# Reading a minibinder's interface with an HNH endonuclease

The surface our binder covers belongs to an HNH endonuclease from Microbacterium. It is a patch of strand, offering leucine side chains and exposed backbone, bordered by loops rich in polar and charged residues. A helical minibinder of 90 residues meets it mainly through its second and fourth helices.

Target: MHERAQGRCEGCGKIAPLELHHRKYRSRGGKHTTSNLVALCGWGNHTGCHGLAHGPNPPQGWSLPSGRCDPAEELFLHHWGLIYLKD

Starting binder: SKSPKEIVREVAKEIIEAAAKAVGEDDDEANKVIREGAKRVREVGRKSPEAARMLIEALKKFADGLNTKDENQLYLAMILKVVVFNAENQ

Predicted starting complex, target first:
Amino acid sequence: MHERAQGRCEGCGKIAPLELHHRKYRSRGGKHTTSNLVALCGWGNHTGCHGLAHGPNPPQGWSLPSGRCDPAEELFLHHWGLIYLKD
Amino acid sequence: SKSPKEIVREVAKEIIEAAAKAVGEDDDEANKVIREGAKRVREVGRKSPEAARMLIEALKKFADGLNTKDENQLYLAMILKVVVFNAENQ
């Protein structure tokens, strides 16, 4: 199942307090799936990688558009490189 | 005074119930539970390292027993696992 994060931020790779982030927001039809949920450092919309995900220029795949997209088919800029996240 | 076992039961229930409620709320509520849950585990550990180990194991066991084919139970499991990760890494 797992915790692909292994206690690290999936954006920057640092060991830091983590939060959960929906790549496709629930308000845009995003679901609670392993391809849509990532663990990012920071709190709320203001700090760390989670703050970047909510900011004006999020890294590739961190904030997905409304409409028809499948998070499992959208690249995510992970600290290892661009990858697909699996369900 | 409460035994480690009683502390674990009460705090595990507190964290699990807060996480379950947050599943039905906006995303900020889940992350609030994550922050507060990790803090609660650390508070327990400052008073009783044994109780904190038992609490972490109880949270892991509960999360592992959830049906991850169910969307809401998957999210609940992920919330609890992040609580555990944050508590263990700080």

All structures here, and all verdicts on whether binding rises, falls or holds steady, are computed rather than measured. Each mutant is compared with the parent sequence, the best binder so far, and its mutations carry forward only if it improves on that parent.

## N to L at position 31 and K to L at position 81

With N to L at position 31 and K to L at position 81, is binding increased, decreased or unchanged?

Prediction: Greatly decreased. In the parent sequence, N31 on helix 2 rests against target E19 and hydrogen-bonds to the backbone of target L20, while K81 on helix 4 meets target E3. The mutant cannot be placed reliably. Leucine offers neither a side-chain hydrogen bond nor a charge, so either mutation could be responsible.

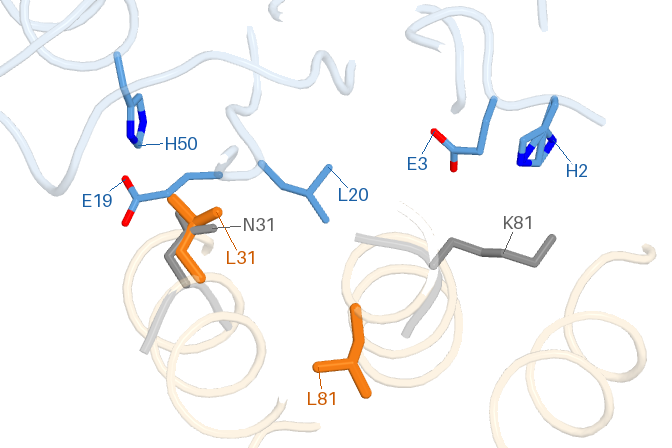
N to L at position 31 and K to L at position 81, overlaid on the parent's pose near target E3, E19 and L20, with old side chains gray, new ones orange and target residues blue. In every panel, a dashed line is a polar contact in that particular model; the discussion ignores those that don't recur across predictions.

## N to E at position 31

How does N to E at position 31 look for binding?

Prediction: Poor; binding deteriorates. Glutamate still touches target E19, but the bond to the target backbone disappears, as does the salt bridge from binder R35 to target E19. An acid is probably unwelcome beside another acid.

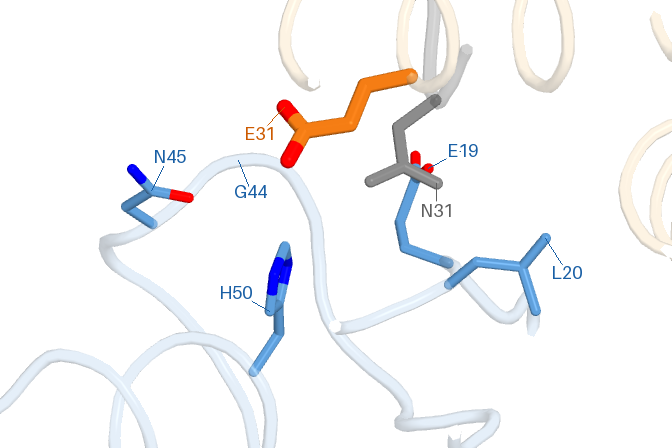
N to E at position 31, near target E19 and L20.

## M to A at position 78

Does the mutant with M to A at position 78 hold the target more tightly?

Prediction: Seemingly yes. Methionine on helix 4 lies against target L20 and L37; alanine meets target H2 and L20. Binder K81 gains a salt bridge to target E3, binder F85 reaches target Q6, and binder N89 bonds to the backbone of target G7, although binder L74 leaves target T34. The smaller side chain may let the helix settle closer. A78 joins the parent sequence.

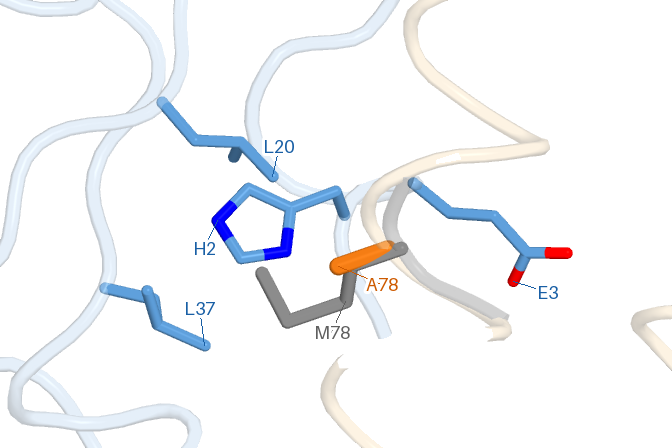
M to A at position 78, near target H2, L20 and L37.

## Y to T at position 75

How does Y to T at position 75 change binding?

Prediction: It erodes binding severely. This helix 4 tyrosine spans target L20, H22, H32 and L37, and with threonine no dependable binding arrangement emerges. Threonine is presumably too short to replace the ring.

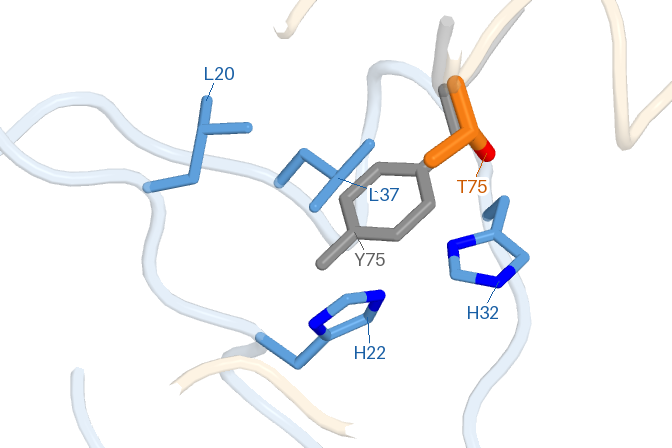
Y to T at position 75, near target L20, H22, H32 and L37.

## L to A at position 74 and N to M at position 86

Should we avoid pairing L to A at position 74 with N to M at position 86?

Prediction: Yes, binding drops sharply. Both sit on helix 4. Position 74 gives up target T33 and only grazes target H32. Methionine contacts target P17 and L18 but loses asparagine's hydrogen bond to the latter's backbone. Binder Q90 picks up target I15 and A16, yet other contacts go, including binder K81's salt bridge. We cannot divide the blame between the mutations.

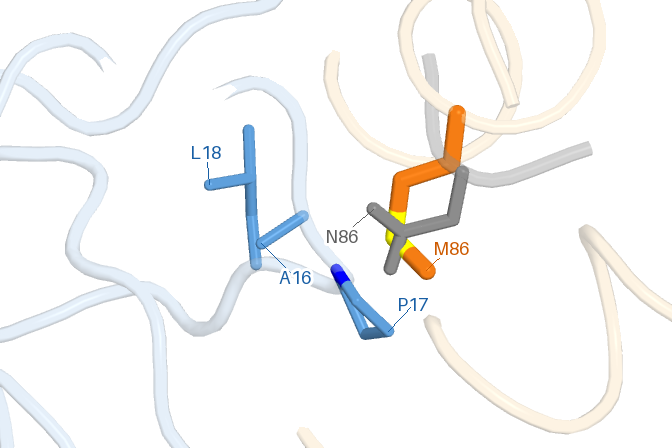
N to M at position 86, near target A16, P17 and L18.

## E to Q at position 25

Does E to Q at position 25 leave binding increased, decreased or unchanged?

Prediction: Essentially unchanged. This loop residue hydrogen-bonds to target R26 through its own backbone, which glutamine does too.

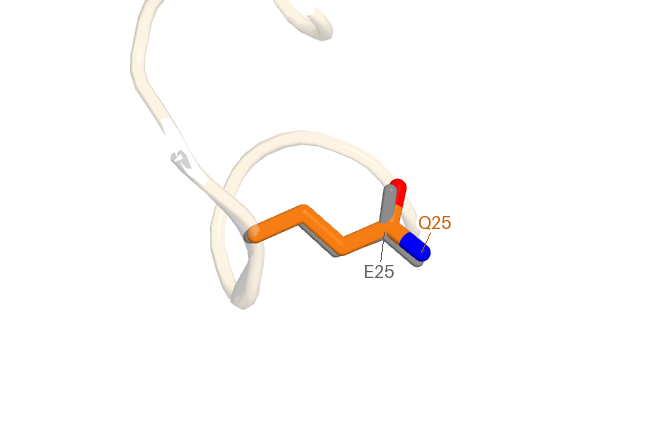
E to Q at position 25, with no target residue near enough to show.

## N to V at position 86

How does N to V at position 86 look for binding?

Prediction: Poor; binding weakens. Valine sits against target P17 and L18, but its side chain cannot hydrogen-bond to the target backbone. Binder N89 also loses its bond to target G7. Together with the methionine mutant, this suggests that nonpolar contact is no substitute for asparagine's amide.

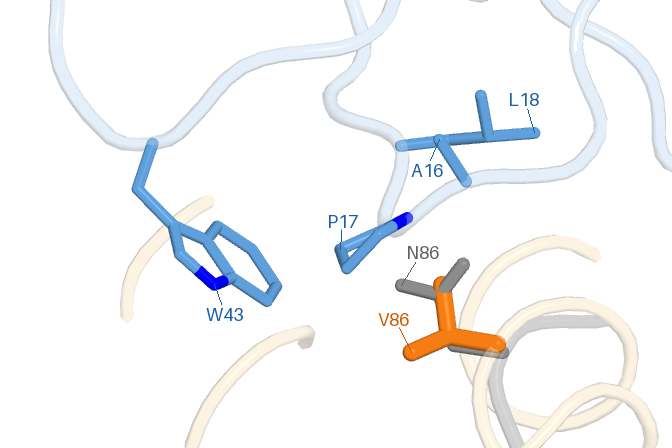
N to V at position 86, near target P17 and L18.

## D to E at position 28 and D to N at position 64

Do D to E at position 28 and D to N at position 64 tighten the binder's hold?

Prediction: Seemingly not; its grip stays similar. On helix 2, position 28 loses its hydrogen bond to target N45. On helix 3, position 64 sheds a negative charge near target E3. A loss and a gain may cancel, or neither may matter much.

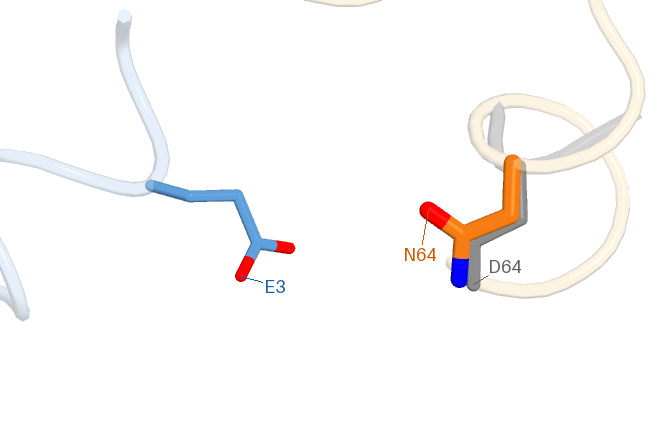
D to N at position 64, near target E3.

## L to N at position 74

Briefly, what does L to N at position 74 do to binding?

Prediction: It boosts binding. Leucine simply leans on target T33, whereas asparagine hydrogen-bonds to target T34 and the backbone of target H32. An amide, able to donate and accept, appears to suit this polar loop. N74 joins the parent sequence.

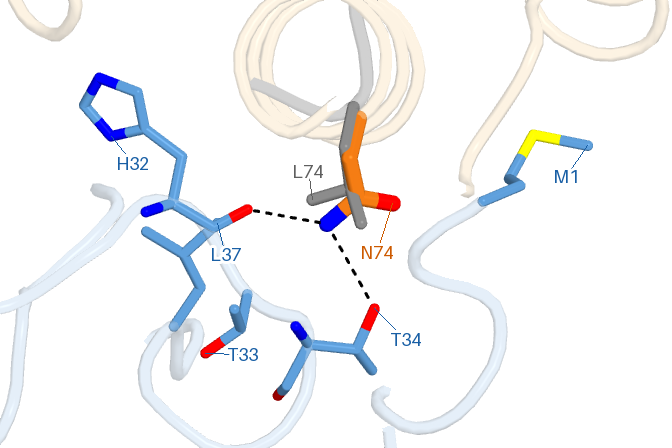
L to N at position 74, near target H32, T33 and T34.

## E to F at position 71 and Y to M at position 75

Should we avoid pairing E to F at position 71 with Y to M at position 75?

Prediction: Yes, binding drops. On helix 4, phenylalanine keeps target K31 and adds target T33, but loses glutamate's contact and backbone bond with target H32. Methionine reaches the same neighbors as tyrosine, perhaps fitting them less well. This pair alone cannot tell us which mutation costs more.

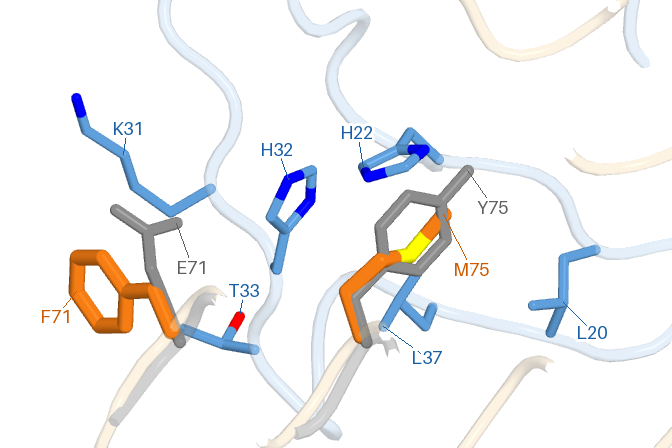
E to F at position 71 and Y to M at position 75, near target L20, H22, K31 and H32.

## E to G at position 25

After E to G at position 25, is binding increased, decreased or unchanged?

Prediction: About unchanged. Even glycine keeps the backbone bond to target R26, so the side chain here seems dispensable.

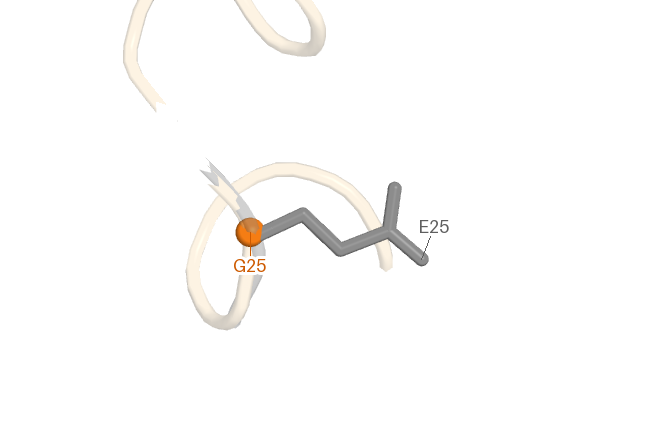
E to G at position 25, with no target residue close enough to draw.

## V to L at position 82

How does V to L at position 82 look for binding?

Prediction: Poor; binding declines. Valine on helix 4 fits against target L18 and L20. Leucine keeps both and adds target E19, but binder A78 loses target H2 and binder K81 loses its salt bridge. The extra bulk may prop the helix away from the surface.

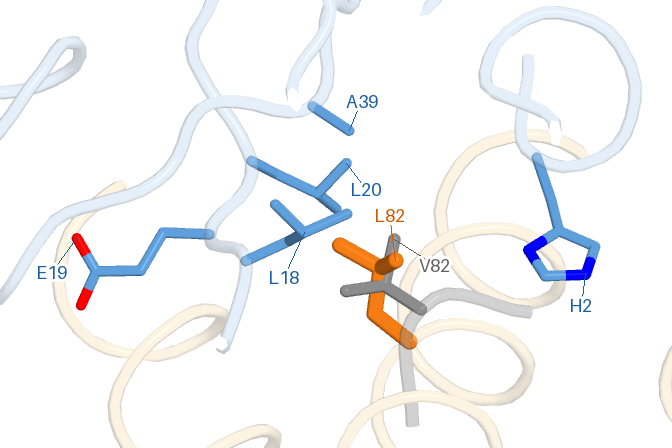
V to L at position 82, near target L18, E19 and L20.

## A to L at position 63

Does the mutant with A to L at position 63 hold on more tightly?

Prediction: Seemingly not; its grip is much the same. Alanine on helix 3 only brushes target M1, and leucine finds no lasting partner. The position appears peripheral.

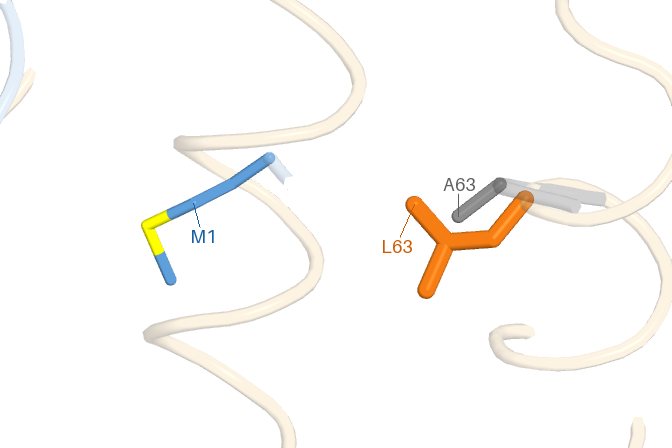
A to L at position 63, near target M1.

## E to Y at position 71

In short, how does E to Y at position 71 change binding?

Prediction: It leaves binding about as is. Tyrosine stays against target K31 and H32 and adds target T33, which may offset losing glutamate's bond to the target backbone.

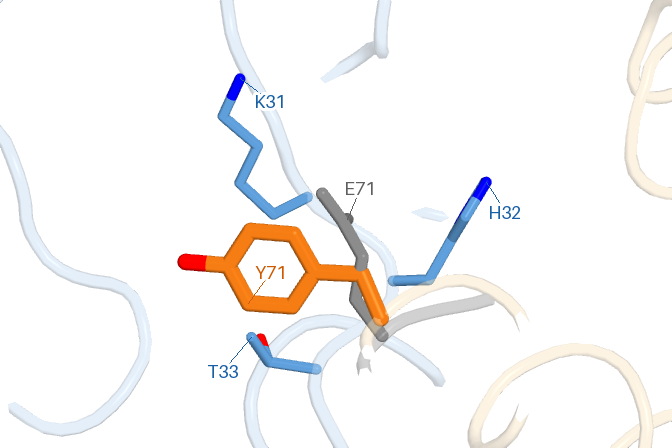
E to Y at position 71, near target K31, H32 and T33.

## E to K at position 71

Should E to K at position 71 be avoided?

Prediction: Not necessarily; it's neutral. Lysine lies along target K31 and T33 and lets go of target H32. Since even charge reversal is tolerated here, suspicion for the earlier paired loss shifts toward methionine at position 75, though without proof.

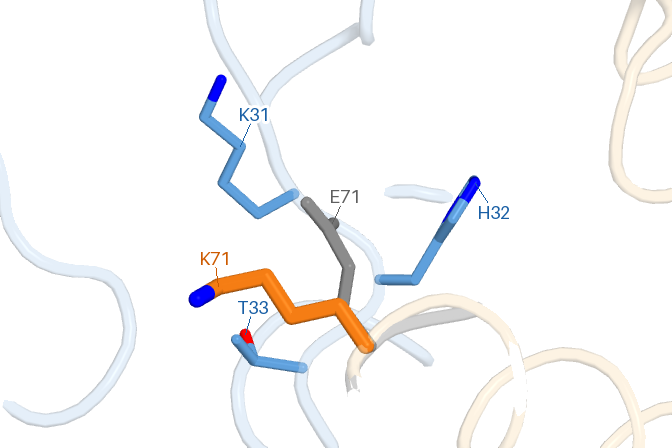
E to K at position 71, near target K31, H32 and T33.

## I to L at position 79

Would you class binding after I to L at position 79 as increased, decreased or unchanged?

Prediction: Roughly unchanged. This helix 4 position goes from skimming target L20 to resting on it, while binder D27 loses its hydrogen bond to target H22. The trade may be even.

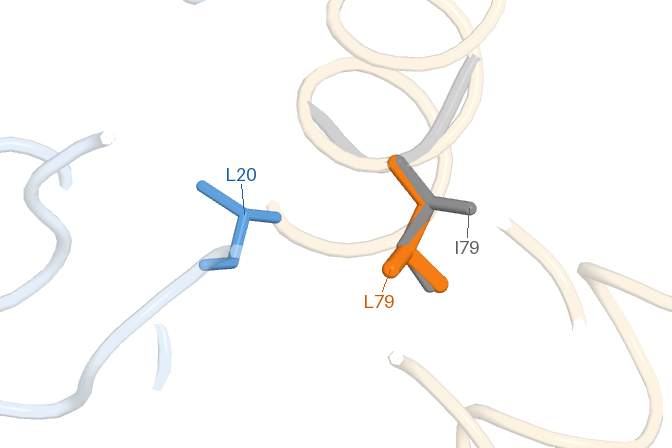
I to L at position 79, near target L20.

## D to P at position 64 and F to L at position 85

How do D to P at position 64 and F to L at position 85 look for binding?

Prediction: Unremarkable, with binding little changed. Proline removes the negative charge near target E3 and touches target M1. Leucine on helix 4 keeps phenylalanine's contact with target G7 but misses target Q6. Their separate effects are unknown.

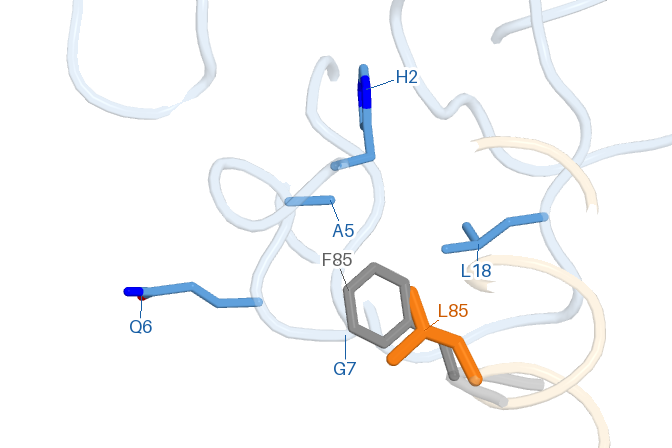
F to L at position 85, near target Q6 and G7.

## E to Y at position 71 and F to M at position 85

Do E to Y at position 71 and F to M at position 85 give a tighter hold?

Prediction: Seemingly yes. Tyrosine again gives up the backbone bond and covers target K31, H32 and T33. Methionine keeps target Q6 and G7 and adds target A5, perhaps because a flexible chain follows the loop better than a ring. Tyrosine alone is neutral, which points to methionine, by itself or in concert with it. Both mutations are kept.

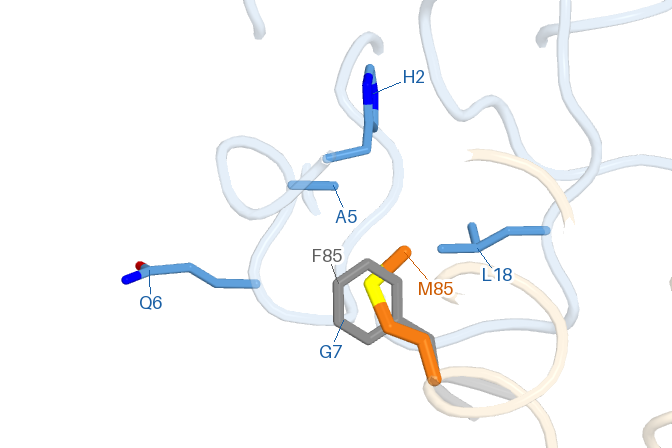
F to M at position 85, near target A5, Q6 and G7.

## What this target wants from a binder

The best design carries Y71, N74, A78 and M85, all on helix 4. It is predicted to bind far better than the start, with a confidently modelled interface.

Final binder: SKSPKEIVREVAKEIIEAAAKAVGEDDDEANKVIREGAKRVREVGRKSPEAARMLIEALKKFADGLNTKDYNQNYLAAILKVVVMNAENQ

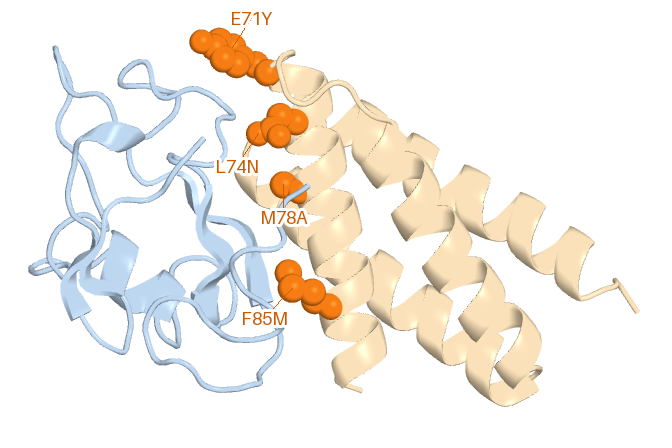
The final complex, with the target pale blue, the binder pale orange and side chains that differ from the start as orange spheres.

Over the target's leucines, the predictions favor carefully matched sizes: an aromatic ring at binder position 75, a small alanine at 78 and a compact valine at 82. Around that center they favor asparagines at binder positions 31, 74 and 86, each hydrogen-bonding to the target backbone. Along the target's N-terminal loop, they favor flexible methionine at binder position 85, alongside tyrosine at 71, and a fit that lets binder K81 pair with target E3.

Binder positions 25, 63, 71 and 79 tolerate the single mutations tried. The predictions argue against removing the ring at 75, adding bulk at 78 or 82, placing an acid at 31, and exchanging the backbone-binding amides for nonpolar side chains.